# Minibinder design against a PemK-like protein

The target is a PemK-like protein from Mucilaginibacter angelicae.

Target sequence: MPYQRGDVIELPFLIPGKNKTEVHPAIIISNDMVYENEGIYICVMVTHSDLHEYFAFDLTPDMFVSSRNIPEGKTKAHLIAYVLENQIISNSNTKKNKMKAVYVDKLVHFISDTVLLED

Starting minibinder: DALRAAFRKAYEFAQERKPGLMTEEQFEDLADIYLKKGMSAEEFAEVLSFEAQQQGGRDFYEEWLRSQ

Backbone model:
Amino acid sequence: MPYQRGDVIELPFLIPGKNKTEVHPAIIISNDMVYENEGIYICVMVTHSDLHEYFAFDLTPDMFVSSRNIPEGKTKAHLIAYVLENQIISNSNTKKNKMKAVYVDKLVHFISDTVLLED
Amino acid sequence: DALRAAFRKAYEFAQERKPGLMTEEQFEDLADIYLKKGMSAEEFAEVLSFEAQQQGGRDFYEEWLRSQ
Repeated sequence: MPYQRGDVIELPFLIPGKNKTEVHPAIIISNDMVYENEGIYICVMVTHSDLHEYFAFDLTPDMFVSSRNIPEGKTKAHLIAYVLENQIISNSNTKKNKMKAVYVDKLVHFISDTVLLED
Repeated sequence: DALRAAFRKAYEFAQERKPGLMTEEQFEDLADIYLKKGMSAEEFAEVLSFEAQQQGGRDFYEEWLRSQ
């Protein structure tokens, strides 16, 4: 079953400078057209790192449809990835959560303002 | 066992085409994750080819399929 915009997923990340693979939460920000045309999802990583706080978009419980399994940490607007559906390791039956569409819109605007647009 | 050996063959195939794609320990961690998910060797090879492309390498997935 395909994932949707706002879905909280888990992905393995290859950590630079380490001999380890780490699993991190991520939030899908791409719409259905991206999946339908390319078979991928675009997402933003959630991390506990204090590095690059300028790019941090804080997560609060009211942003999510479920009060359970709220991802811990902050999104880092500059940590954008595109991933195959098969790379996603979340068990869709037991750890589902989703960021509400209005907050995905705010996150997308934050990315635009903070990472992409020049002033 | 047999599936993990197929994952290793795919990993070795990928490392030849994208040296430095990942370390041995990163491969073992990734394999553990995806074996628990029930990923096939074909799906794993596709993920490896995709990862190589993200690192500036080329798509070798069709080559892998032909080698099977």

All structures and binding effects here are model predictions, and experiments might show something different.

Step 1. I33→L edits a residue in the binder's second helix that rests against the target's I89. The I33→L variant is predicted to bring no gain and no loss, so the starting design stays the running best. Leucine keeps I89 and also reaches the target's V23. This hydrophobic spot seems to accept either shape of side chain.

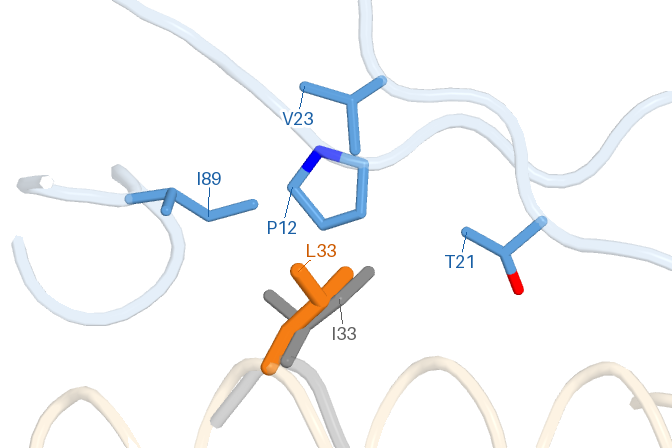
I33→L beside P12, T21, V23 and I89, with the old side chain in gray, the new one in orange and the target's residues in blue. Only one of the repeated predictions is pictured each time, with dashes for its possible hydrogen bonds; the description keeps to bonds found in a majority of the models.

Step 2. F50→Q replaces a ring in the third helix that lies among the target's I40, Y82, V83, L84 and Q87. For this variant, the predicted binding affinity declines, and the edit is dropped. The model cannot place the binder with confidence. A flexible polar amide is probably a poor substitute for a ring on this largely hydrophobic patch.

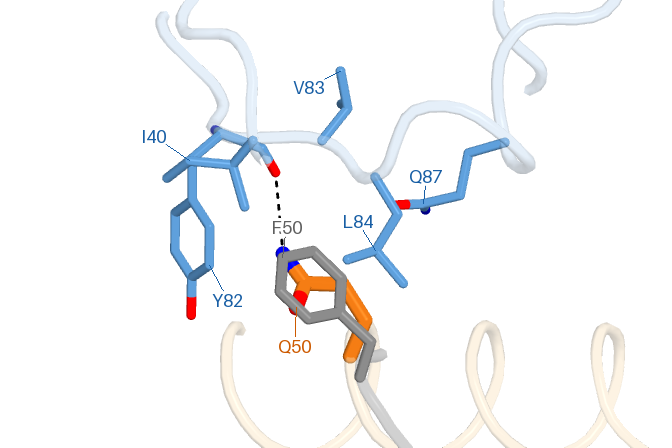
F50→Q with the target's I40, Y82, V83, L84 and Q87.

Step 3. K37→D reverses a charge in the second helix, where lysine touches the target's I89 and hydrogen-bonds to the backbone of N86. By the model's reckoning, the variant is a stronger binder than the running best and takes its place. Aspartate keeps I89 and trades the N86 bond for hydrogen bonds to the backbone of S90 and N91 and to the N91 side chain. A short carboxylate likely suits the hydrogen-bond donors of this loop. Elsewhere, the binder's E46 and V47 engage the target's N86, and E25 gains a hydrogen bond to N19.

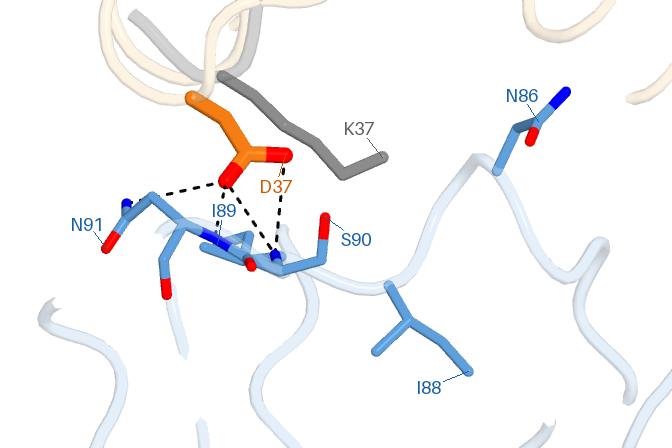
K37→D with the target's N86, I88, I89, S90 and N91.

Step 4. E25→Y changes a glutamate early in the second helix that touches and hydrogen-bonds to the target's N19. We'd expect binding to be far weaker than the running best's, so E25 stays. No reliable bound arrangement emerges. A bulky ring may be unable to reproduce the polar contact with this loop, though that remains a guess.

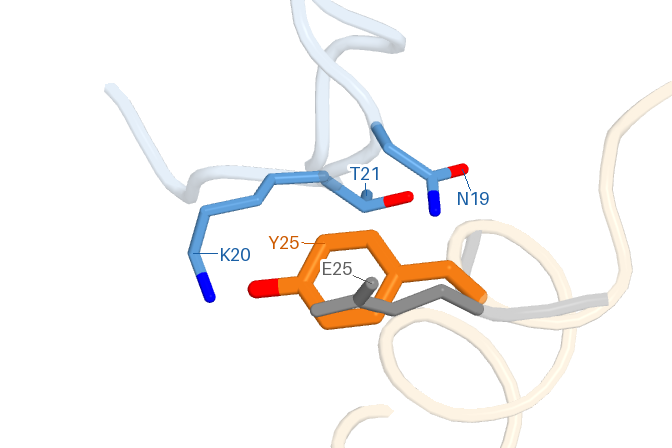
E25→Y, laid onto the earlier design's pose, with the target's N19, K20 and T21.

Step 5. E51→Q removes the charge from a third-helix residue that contacts the target's L14. In this variant, predicted recognition of the target is better, and it becomes the running best. Glutamine leaves L14 and only grazes Q87, while the binder's L30 gains contact with the target's T21. The contacts do not clearly explain the gain. Possibly a neutral amide is easier than a carboxylate to shield from water near hydrophobic L14.

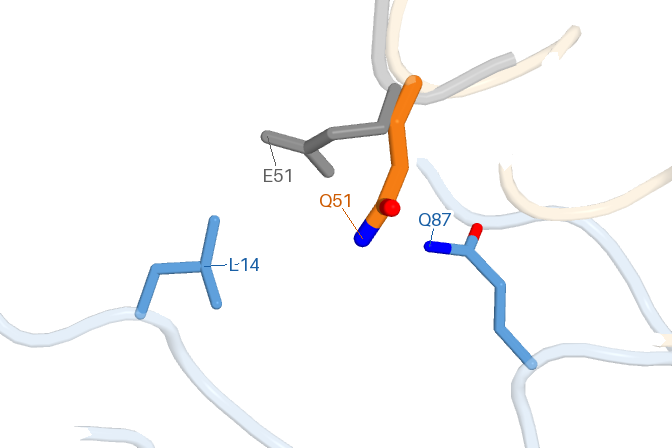
E51→Q with the target's L14 and Q87.

Step 6. Q26→K alters a second-helix residue that nestles against the target's L14, N19 and K20 and hydrogen-bonds through its own backbone to T21. Once it is introduced, the modelled interaction with the target weakens sharply, and the edit is discarded. The binder's position becomes uncertain. Glutamine may fit this loop closely, and a positive charge near the target's K18 and K20 could add to the mismatch.

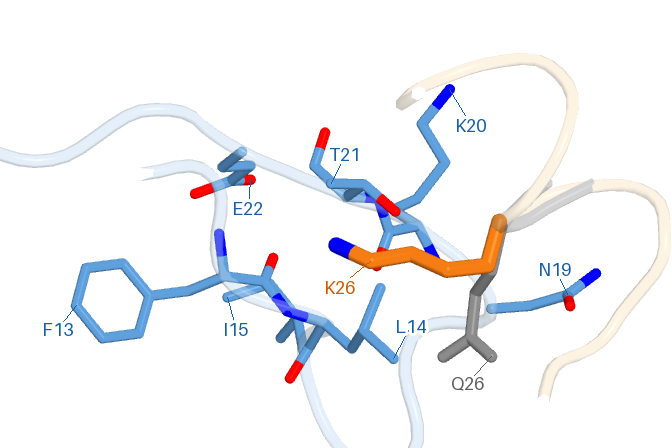
Q26→K, laid onto the earlier design's pose, with the target's L14, I15, N19, K20 and T21 among the residues drawn.

Step 7. Q26→E puts an acid of nearly the same shape in place of that glutamine, beside the target's L14, N19 and K20. The variant is one to drop, as it is predicted to bind the target worse. Glutamate makes only glancing contact with L14 and N19. The binder's T23 also stops resting against N19, and L30 loses T21. Since both charges fare worse, the likely requirement is a neutral amide, which can donate a hydrogen bond where a carboxylate cannot.

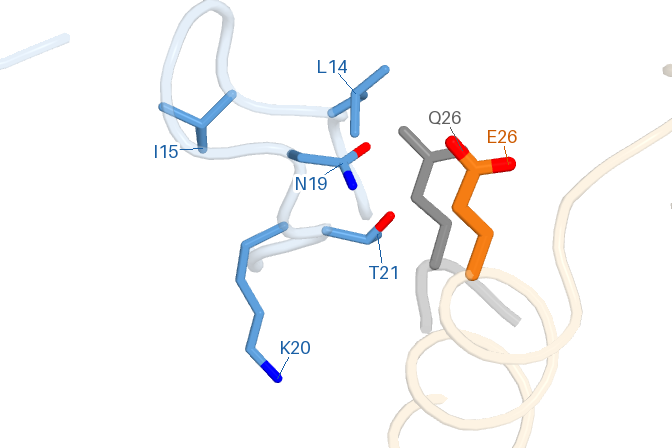
Q26→E with the target's L14, I15, N19, K20 and T21.

Step 8. T23→S takes a methyl group from the binder loop before the second helix, where threonine both touches and hydrogen-bonds to the target's N19. The computed binding affinity declines, so T23 is retained. Serine keeps the hydrogen bond but loses the packing, and the binder's Q26 loses its contacts with N19, K20 and T21. The methyl group may help seat this whole stretch against the target's loop.

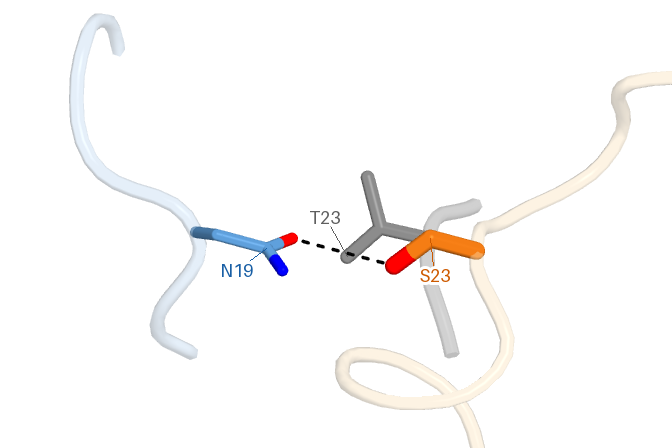
T23→S with the target's N19.

Step 9. F50→D puts a small acid where the ring meets the target's I40, Y82, V83, L84 and Q87. By the model's reckoning, this is a much weaker binder than the running best, and it is set aside. Aspartate reaches only L84. Across the interface, the binder's T23 and E25 lose their hydrogen bonds to N19, and D29 no longer lies against T21. Together with step 2, this suggests that a large nonpolar side chain here anchors the binder.

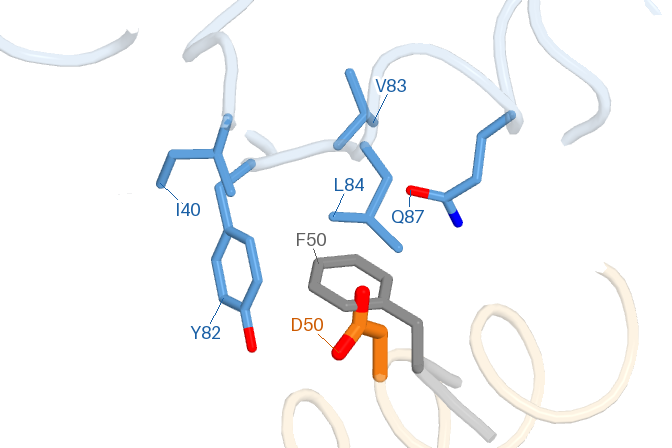
F50→D with the target's I40, Y82, V83, L84 and Q87.

Step 10. D29→E lengthens a second-helix acid that touches the target's T21 and hydrogen-bonds to its backbone. We'd expect binding to be on par with the running best's, and D29 stays. Glutamate keeps the hydrogen bond while giving up the close packing. The bond, which either acid can make, appears to matter more than side-chain length.

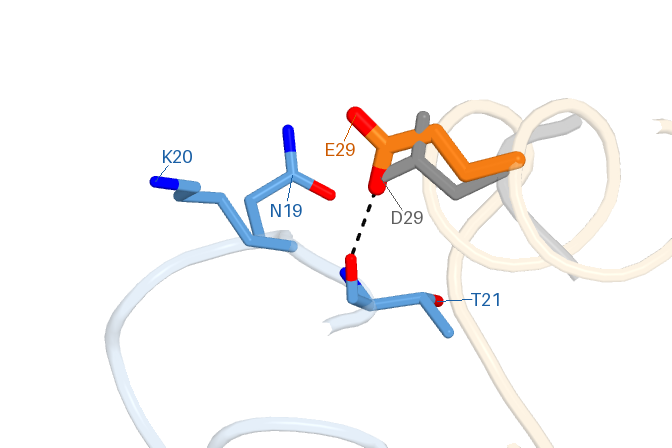
D29→E with the target's N19, K20 and T21.

Step 11. E46→Q neutralizes a third-helix residue that contacts the target's L84 and hydrogen-bonds to N86. In this variant, predicted recognition of the target is intact, leaving the running best unchanged. Glutamine holds the N86 bond and loses L84. Neither the charge nor that L84 contact seems essential.

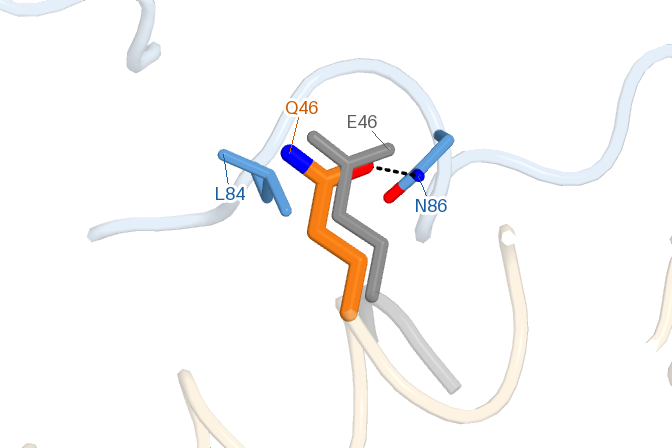
E46→Q with the target's L84 and N86.

Step 12. V47→I adds a carbon to a third-helix side chain lying against the target's N86 and Q87. Once it is introduced, the modelled interaction strengthens, and the variant becomes the running best. Isoleucine has the same partners, while the binder's Q26 loses N19 and E46 loses L84. No new contact accounts for the gain, but the larger side chain may fill the space more snugly, and isoleucine generally suits a helix better than valine.

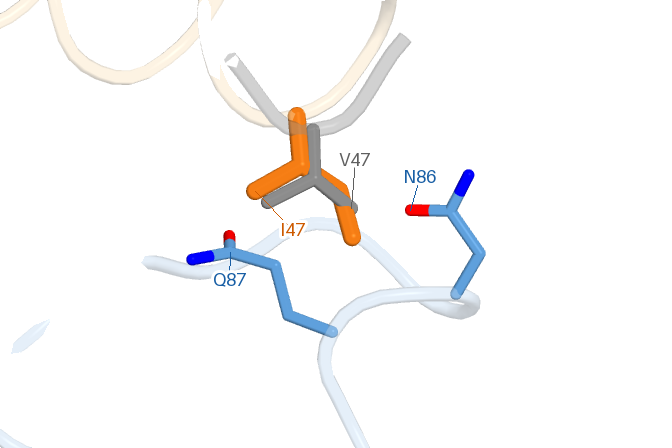
V47→I with the target's N86 and Q87.

Step 13. D37→R swaps in a long, positive side chain for the aspartate that touches the target's I89 and hydrogen-bonds to the S90 and N91 backbone and the N91 side chain. This is a variant to drop, with far worse predicted binding. Arginine retains I89 and a bond to N91 but loses the backbone bonds. The binder's Q26 regains N19 but loses its bond to the K18 backbone, and L30 loses T21. With lysine also trailing aspartate, the loop seems to prefer a short hydrogen-bond acceptor.

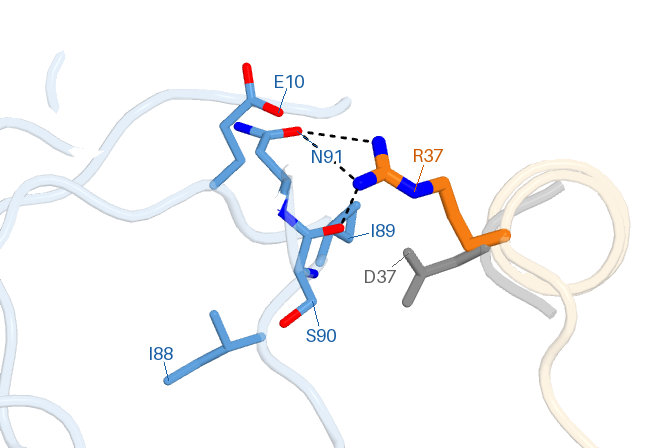
D37→R with the target's E10, I88, I89, S90 and N91.

Step 14. E46→Y places a ring where glutamate now only hydrogen-bonds to the target's N86. The predicted binding affinity holds steady, and E46 is kept. Tyrosine gives up that bond and leans against L84, while the binder's Q26 regains N19. Packing may compensate for the lost bond, or this position may simply contribute little, which would also fit step 11.

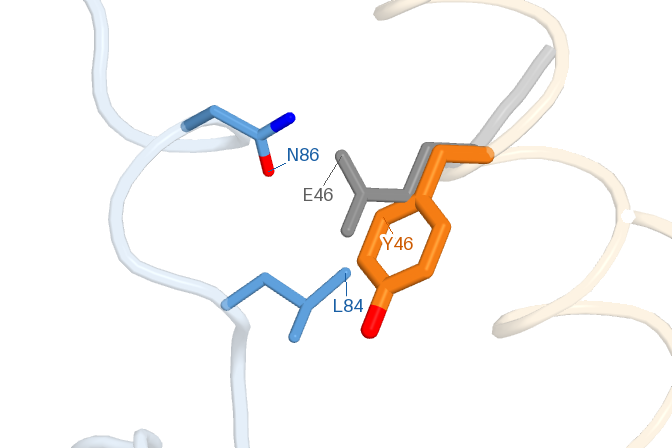
E46→Y with the target's L84 and N86.

Step 15. Q54→F replaces a third-helix glutamine that touches the target's Y82 and hydrogen-bonds to its backbone. By the model's reckoning, the variant is a far weaker binder than the running best and is not carried forward. Phenylalanine still touches Y82 but cannot make the hydrogen bond. The binder shifts on the target, and its Q26 loses the bond to the K18 backbone. The amide at 54 probably helps fix the binder's orientation.

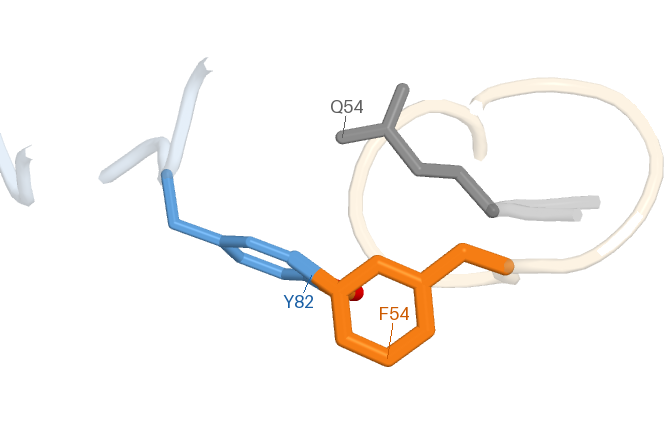
Q54→F with the target's Y82.

Step 16. Q26→Y puts an aromatic ring in place of the glutamine that now contacts the target's L14 and K20, bonds to the K18 backbone, and bonds through its own backbone to T21. We'd expect binding to be much weaker than the running best's, so Q26 stays. The model finds no dependable placement for the binder. Tyrosine may be too bulky for the loop, and like lysine and glutamate it lacks the amide that seems to fit there.

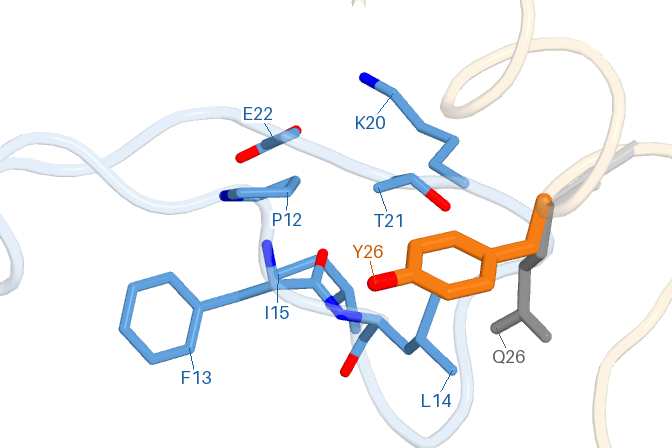
Q26→Y, laid onto the earlier design's pose, with the target's P12, L14, I15, K20 and T21 among the residues drawn.

The best design overall is the one from step 12, carrying K37→D + V47→I + E51→Q. It is predicted to bind far better than the starting design, and its interface is modelled with confidence.

Final sequence: DALRAAFRKAYEFAQERKPGLMTEEQFEDLADIYLKDGMSAEEFAEILSFQAQQQGGRDFYEEWLRSQ

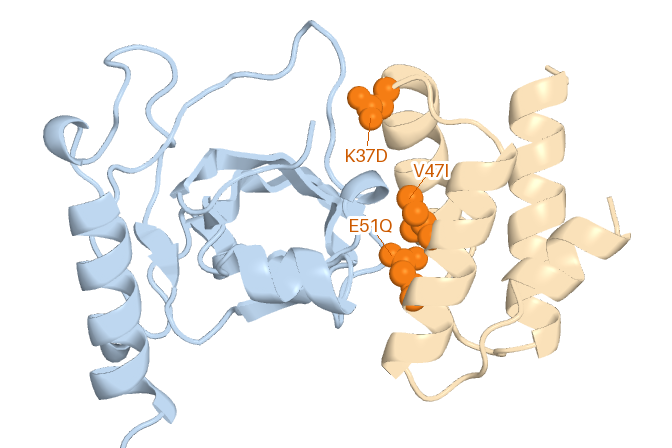
The final complex, with the target in pale blue, the binder in pale orange and the side chains that differ from the start as orange spheres.

Against this target, the predictions favor hydrophobic anchoring combined with well-placed hydrogen bonds to the target's backbone. Binder position 50 wants a large nonpolar side chain, here phenylalanine, on the patch around the target's I40, Y82, V83 and L84. Nearby, they favor isoleucine over valine at 47, neutral glutamine over glutamate at 51, and glutamine at 54 to bond to the Y82 backbone. Position 37 does best with aspartate facing the target's S90 and N91. Along the target's K18 to T21 stretch, the preferred binder residues are glutamine at 26, threonine at 23 and glutamate at 25.

There is more freedom at binder positions 29 (either acid), 33 (isoleucine or leucine) and 46 (glutamate, glutamine or tyrosine). The binder's M22, L30 and Y34 also contact the target but are untested. The predictions argue against polar replacements at 50, long positive side chains at 37, either charge at 26, serine at 23, and aromatic rings at 25, 26 or 54.